The target is a bacterial HU family DNA-binding protein.

Target sequence: MNKSELIQTLANKAKMTKADAARAVEALFGVSGGIIATALRKGDRVQITGFGTFETKKRKARTGRNPRTGKEIQIRATTTPSFRAGKGLKDAVKR

Starting nanobody (VHH), numbered sequentially along the chain: QVQLQESGGGLVQPGGSLRLSCAASGTISSILLIGWYRQAPGKERELVASILLADYLIYAESVEGRFTISRDNVKNTLYLQMNSLKPEDTAMYYCRDVLGDSWGQGTQVTVSS

Computed backbone of the complex, before any changes:
Amino acid sequence: MNKSELIQTLANKAKMTKADAARAVEALFGVSGGIIATALRKGDRVQITGFGTFETKKRKARTGRNPRTGKEIQIRATTTPSFRAGKGLKDAVKR
Amino acid sequence: QVQLQESGGGLVQPGGSLRLSCAASGTISSILLIGWYRQAPGKERELVASILLADYLIYAESVEGRFTISRDNVKNTLYLQMNSLKPEDTAMYYCRDVLGDSWGQGTQVTVSS
């Protein structure tokens, strides 16, 4: 399912116009100014009870090995977006 | 699960105002997308106003500028202020979790000349 299909599915499920659904999806997931991206850039989390939490993880600088050559390399500190599934979502996908 | 109950409907003349209330049994701010729907006779239910997360407001074009959605997290209440009412606004009005499974009984708004 791509973004366009998500928008149409939301519009049908929520009984809203396609234009309004597109606005809601862009407000939530837009990388330039969407709610989630903006919160993560500030170091905040977006917690959706029962569904999960969008957050960042910071990885410290460390030493690793090049898997092709075996030589030691420097791995820089990084900040990575992450999603942690909540109990409600985990239960919903269980068999 | 948060239960929601509508009130505040009534009969008004065109150009009049009403304020609908939606009382929540639980924490209303925990609902990701909450809003007001309406269903006119012979028509499908349509979303007219909603709040996404804390304060992102979404209005249907037909009501923008005339209706204002708001909530009071202390009273656990969602509101719809309806101004400049038209006969076309006559409908049963419902508040709900937009992604929820159930509908309440609603509150009737009738705008009659």

All structures and binding outcomes here are computed predictions, not measurements.

## Variant 1: Leu52Phe and Tyr56Leu

Leu52Phe adds an aromatic ring to the binder's CDR2 and Tyr56Leu removes one. The starting design serves as the template, the best design so far, but has no reliable pose from which to read contacts. The predicted effect on binding, judged against the template, is a reduction. The variant's placement is also uncertain, so contacts offer no explanation.

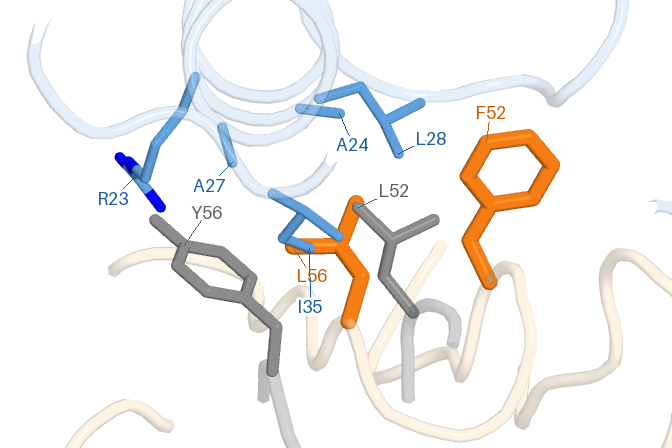
Leu52Phe and Tyr56Leu are shown with old side chains in gray, new ones in orange, and target Arg23, Ala24, Ala27, Leu28 and Ile35 in blue. The close-ups each come from a single predicted structure, whose polar contacts are dashed; only those that persist from model to model count as bonds in the text.

## Variant 2: Leu52Glu and Leu99Val

Leu52Glu puts a negative charge in CDR2, and Leu99Val shortens a CDR3 side chain. Neither leucine has known partners. The computed binding outcome, compared with the template, is a loss. No dependable pose emerges, and either edit could be responsible.

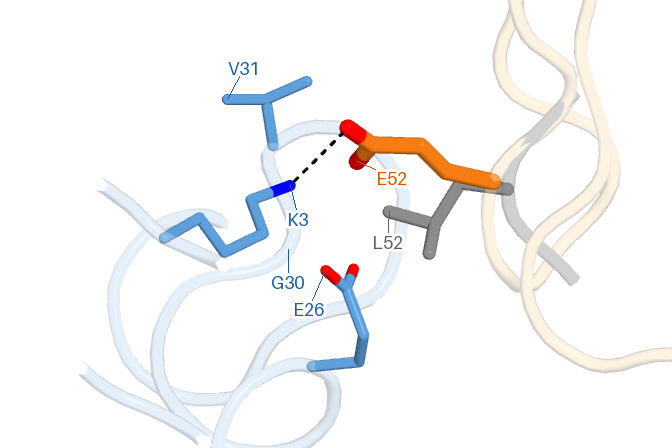
Leu52Glu is shown with target Lys3, Glu26, Gly30 and Val31, the old binder laid onto the new pose.

## Variant 3: Leu32Phe

Leu32Phe enlarges a hydrophobic CDR1 residue whose contacts are undefined. According to the prediction, it makes the binder about as good at holding the target as before. The pose remains unsettled, and the edit is not kept.

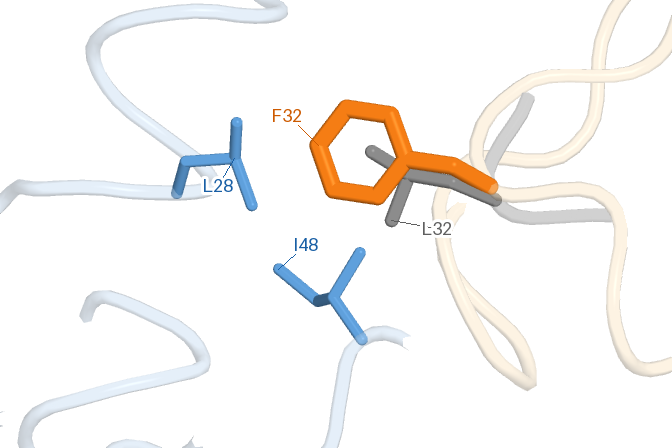
Leu32Phe is shown with target Leu28 and Ile48.

## Variant 4: Leu52Phe

Leu52Phe now comes alone, in the same unplaced CDR2. Its modelled effect is to reduce binding relative to the template. There are no trustworthy contacts to say why, but the ring is evidently unfavorable even with binder Tyr56 intact.

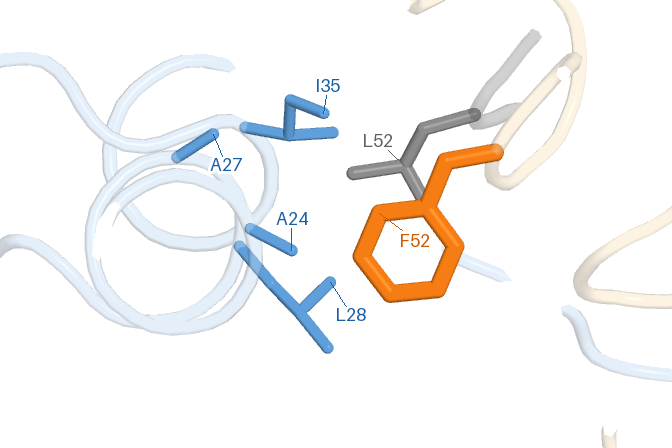
Leu52Phe is shown with target Ala24, Ala27, Leu28 and Ile35.

## Variant 5: Leu53Phe and Tyr56Leu

Leu53Phe and Tyr56Leu shift aromatic bulk along CDR2, between positions with no assigned partners. With the template as the point of comparison, the predicted binding outcome is a loss. The binder still finds no clear site, and the two effects cannot be separated.

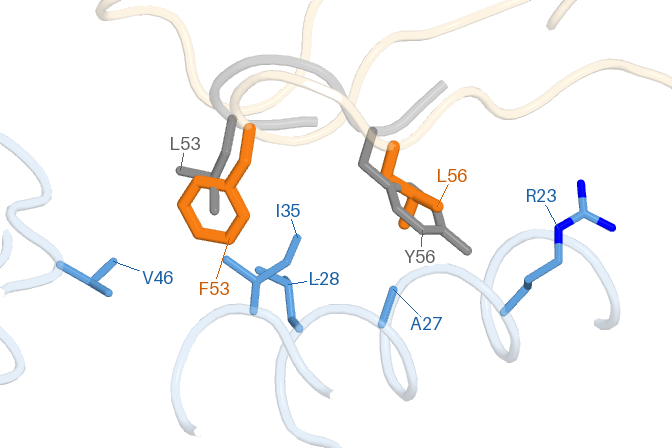
Leu53Phe and Tyr56Leu appear with target Arg23, Ala27, Leu28, Ile35 and Val46.

## Variant 6: Tyr56Val

Tyr56Val replaces the CDR2 tyrosine, its contacts still unknown, with a small branched residue. The prediction is that the binder holds the target less well. This single edit suggests that tyrosine's size or hydroxyl is useful, though the pose is too uncertain to show how.

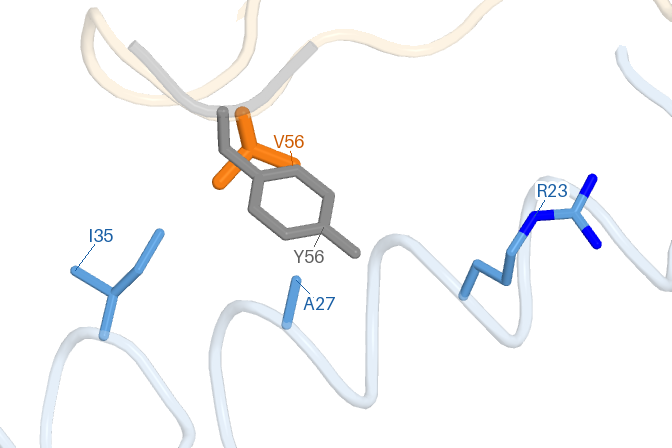
Tyr56Val appears with target Arg23, Ala27 and Ile35.

## Variant 7: Leu32Tyr and Val98Glu

Leu32Tyr in CDR1 and Val98Glu in CDR3 bring polar groups to two hydrophobic positions without established contacts. Judged against the template, the computed effect on binding is a reduction. Polarity may be costly at either position, but no reliable structure supports that inference.

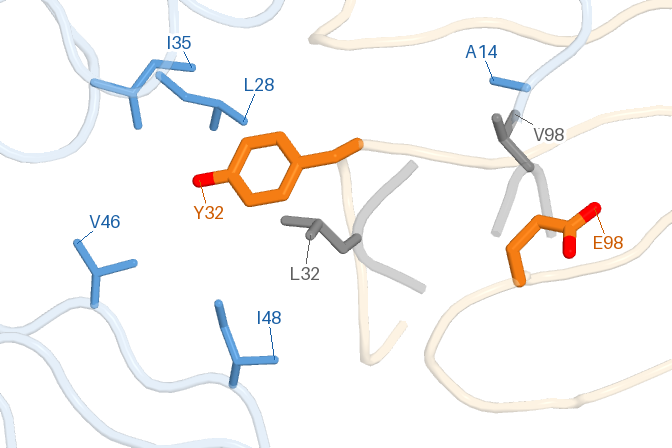
Leu32Tyr and Val98Glu appear with target Ala14, Leu28, Ile35, Val46 and Ile48.

## Variant 8: Leu53Ile

Leu53Ile moves a side-chain branch closer to the CDR2 backbone, replacing a leucine with no defined partner. The predicted binding outcome is a large gain over the template.

The binder now takes a credible pose, with Ile53 resting against Val46 on a target strand. Size and hydrophobicity hardly change, so the benefit probably comes from shape, through either local fit or loop conformation. This variant becomes the template.

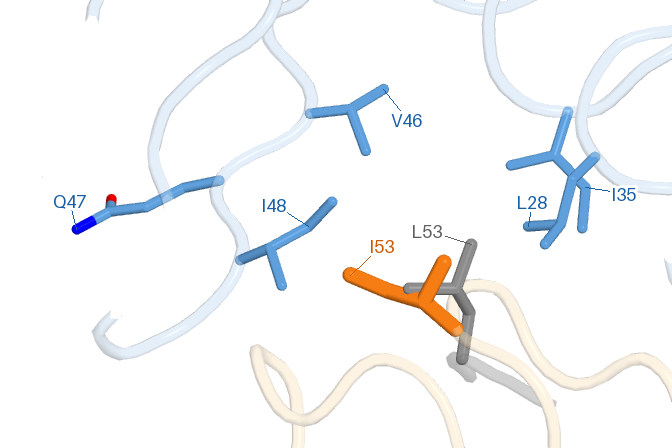
Leu53Ile is shown with target Leu28, Ile35, Val46, Gln47 and Ile48.

## Variant 9: Tyr56Ile and Arg96Lys

Tyr56Ile removes a CDR2 ring that lies against target Ala27, and Arg96Lys alters a CDR3 residue that grazes target Lys13. According to the prediction, the pair makes the binder worse at holding the target.

Ile56 only brushes target Ile35, Lys96 has no consistent partner, and a backbone hydrogen bond from binder Ser30 to target Thr49 disappears. Lost cover over Ala27 is a plausible cost, in keeping with the earlier valine and leucine replacements, although Arg96Lys may contribute.

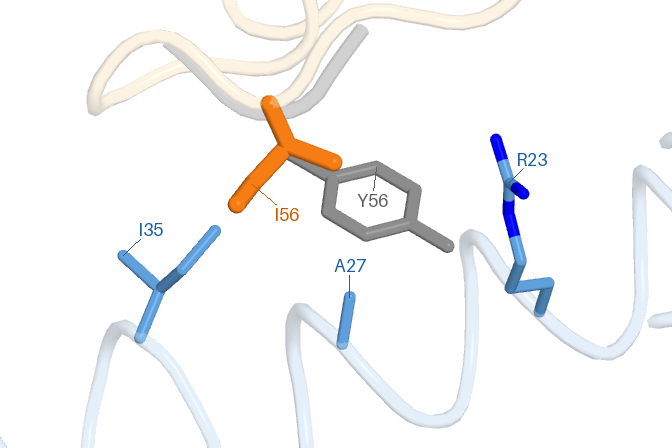
Tyr56Ile is shown with target Arg23, Ala27 and Ile35.

## Variant 10: Leu52Pro and Ile58Pro

Leu52Pro and Ile58Pro change two CDR2 residues facing a target helix, where Leu52 meets Ala24 and Leu28, and Ile58 meets Asp20. The modelled effect on binding, against the template, is a large reduction. The binder can no longer be placed reliably. Proline restricts the backbone and lacks an amide hydrogen, so the edits may distort CDR2 as well as remove packing.

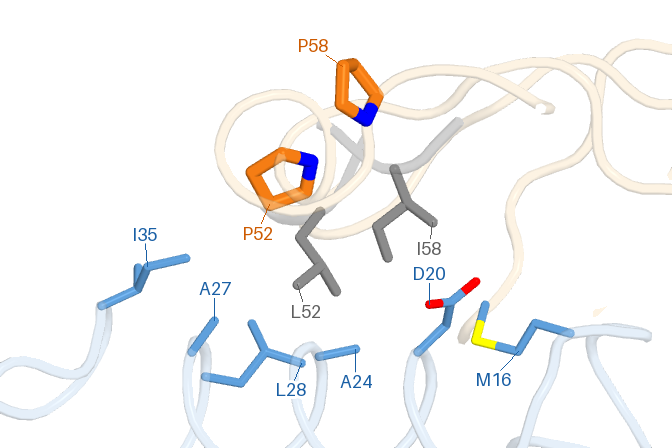
Leu52Pro and Ile58Pro appear with target Met16, Asp20, Ala24, Ala27, Leu28 and Ile35.

## Variant 11: Leu52Ala and Leu99Tyr

Leu52Ala trims the side chain that covers target Ala24 and Leu28, while Leu99Tyr enlarges a CDR3 residue in slight contact with target Leu10. Compared with the template, the computed binding outcome is a heavy loss. The pose becomes uncertain. Alanine probably cannot fill the space leucine occupied, though crowding by the new tyrosine is also possible.

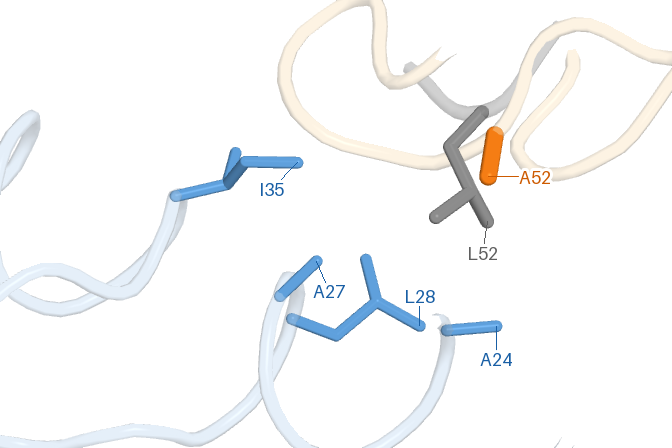
Leu52Ala is shown with target Ala24, Ala27, Leu28 and Ile35, the variant laid onto the template's pose.

## Variant 12: Thr27Ser and Ile58Tyr

Thr27Ser removes a methyl group from a CDR1 residue that skims target Thr49, and Ile58Tyr puts a ring where isoleucine meets target Asp20. The prediction has the binder holding the target far less well. No dependable contacts remain to interpret. Tyrosine may be too bulky beside the helix, but its effect is not isolated.

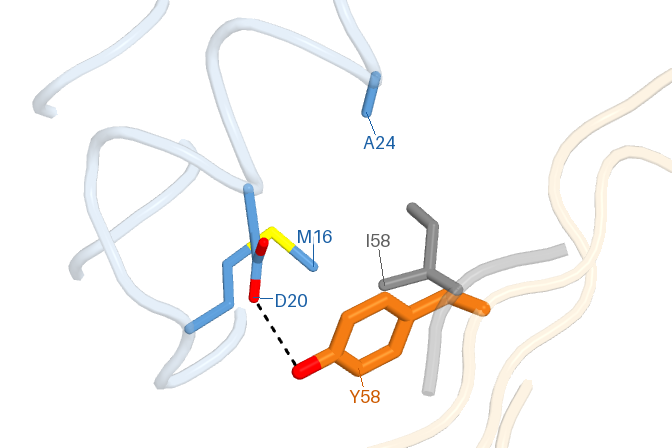
Ile58Tyr is shown with target Met16, Asp20 and Ala24.

## Variant 13: Leu33Trp and Val98Ile

Leu33Trp enlarges a CDR1 residue that only just reaches target Met16, and Val98Ile extends a CDR3 residue lying against target Ala14. The predicted effect on binding, judged against the template, is an improvement.

Trp33 spans target Leu10, Met16 and Ala24, while Ile98 stays on Ala14. Binder Leu47 gains packing with target Asp20, binder Ile53 with target Ile35, and binder Arg96 hydrogen-bonds to the Ala14 backbone. In exchange, binder Ser30 loses its hydrogen bonds to target Thr49, and binder Leu32 leaves target Leu28.

The broad indole ring probably fills a hydrophobic patch between helices that leucine left partly open, although neither edit is tested alone. Both enter the template.

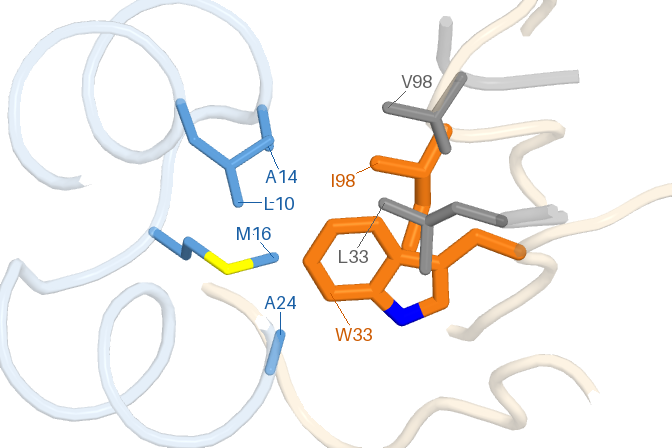
Leu33Trp and Val98Ile appear with target Leu10, Ala14, Met16 and Ala24.

## Variant 14: Leu32Glu and Leu52Val

Leu32Glu introduces a charge where CDR1 leans on target Ile48, and Leu52Val shortens the CDR2 contact with target Ala24 and Leu28. The expected binding outcome is a large loss relative to the template. The variant has no well-defined pose. A carboxylate is costly to bury against isoleucine, and valine may fall short of the helix, so either edit could account for the result.

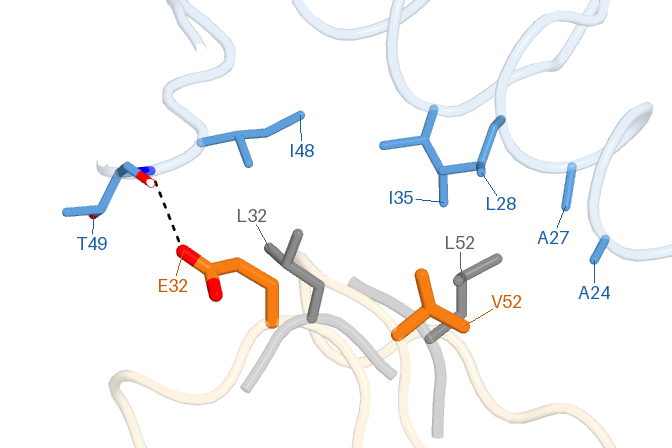
Leu32Glu and Leu52Val appear with target Ala24, Ala27, Leu28, Ile35, Ile48 and Thr49.

## Variant 15: Ile53Met and Tyr59Gln

In CDR2, Ile53Met replaces a residue now nestled against target Leu28 and Ile35, and Tyr59Gln replaces one that lightly touches target Asp20 and Arg23. According to the prediction, the pair makes the binder better at holding the target.

Both new residues keep the same partners, and binder Ala54 loses its packing with target Ile35, so the contacts do not explain the gain. Flexible methionine may settle more comfortably on the hydrophobic surface, or glutamine may better suit the charged edge. Both edits are carried into the template.

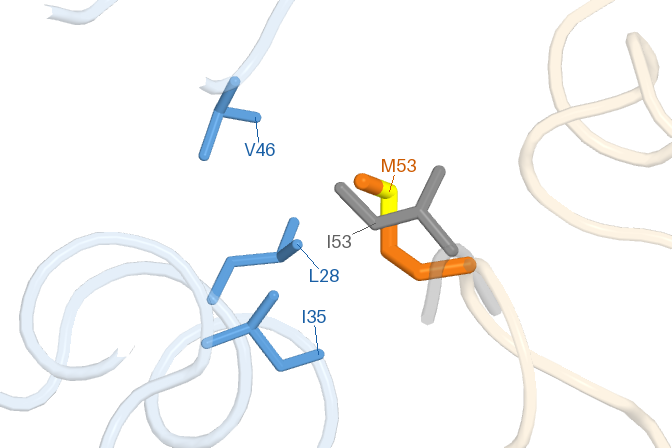
Ile53Met is shown with target Leu28, Ile35 and Val46.

## Variant 16: Arg96Gly

Arg96Gly removes a CDR3 side chain that lies against target Ala14, at a position that hydrogen-bonds to the backbone of target Lys13 and Ala14. The computed effect on binding, against the template, is a reduction.

Gly96 makes no lasting contact. In the binder's framework, Trp103 loses its packing with target Lys15, and Arg45 comes close to that same positively charged lysine. Arginine at 96 likely anchors this side of the interface by donating hydrogen bonds to carbonyls at the end of the target helix, so it stays.

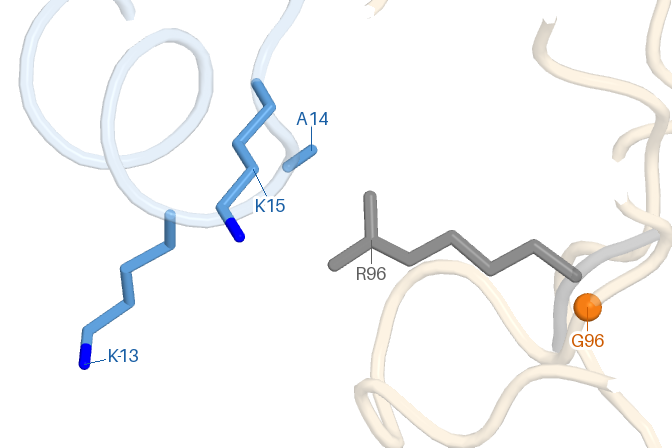
Arg96Gly is shown with target Lys13, Ala14 and Lys15.

## The resulting design and what the target wants

The best design overall is variant 15, which carries Leu33Trp, Leu53Met, Tyr59Gln and Val98Ile relative to the start. It is predicted to bind far better than the starting design, with a confidently modelled interface.

Final sequence: QVQLQESGGGLVQPGGSLRLSCAASGTISSILWIGWYRQAPGKERELVASILMADYLIQAESVEGRFTISRDNVKNTLYLQMNSLKPEDTAMYYCRDILGDSWGQGTQVTVSS

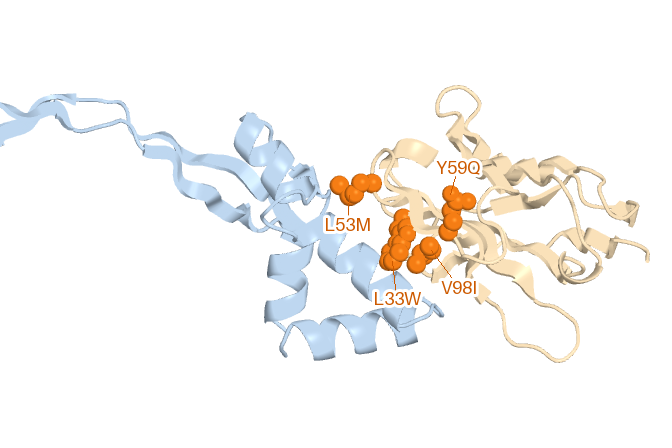
The whole final complex is shown with the target in pale blue, the binder in pale orange, and side chains that differ from the start as orange spheres.

The predictions favor closely fitted hydrophobic cover over the target's helices. On the binder, that means a large aromatic at 33 for target Leu10, Met16 and Ala24, leucine at 52 for Ala24 and Leu28, and methionine or isoleucine at 53 for Leu28 and Ile35. Around these, binder Tyr56 covers target Ala27, Ile58 lies along Asp20, Arg23 and Ala24, and framework Leu47 meets Met16 and Asp20.

They also favor hydrogen-bond donors facing the target backbone, with binder Arg96 reaching Lys13 and Ala14, and framework Tyr37 reaching Ala14. Binder Ile98 adds aliphatic packing at Ala14, while the rings of Tyr37 and Trp103 rest against target Lys15.

The predictions disfavor phenylalanine at binder position 52, aliphatic replacements for Tyr56, and removal of the Arg96 side chain. On the weaker evidence of paired edits, they also argue against shortening Leu52, prolines at 52 and 58, tyrosine at 58, and glutamate at the hydrophobic positions 32, 52 and 98.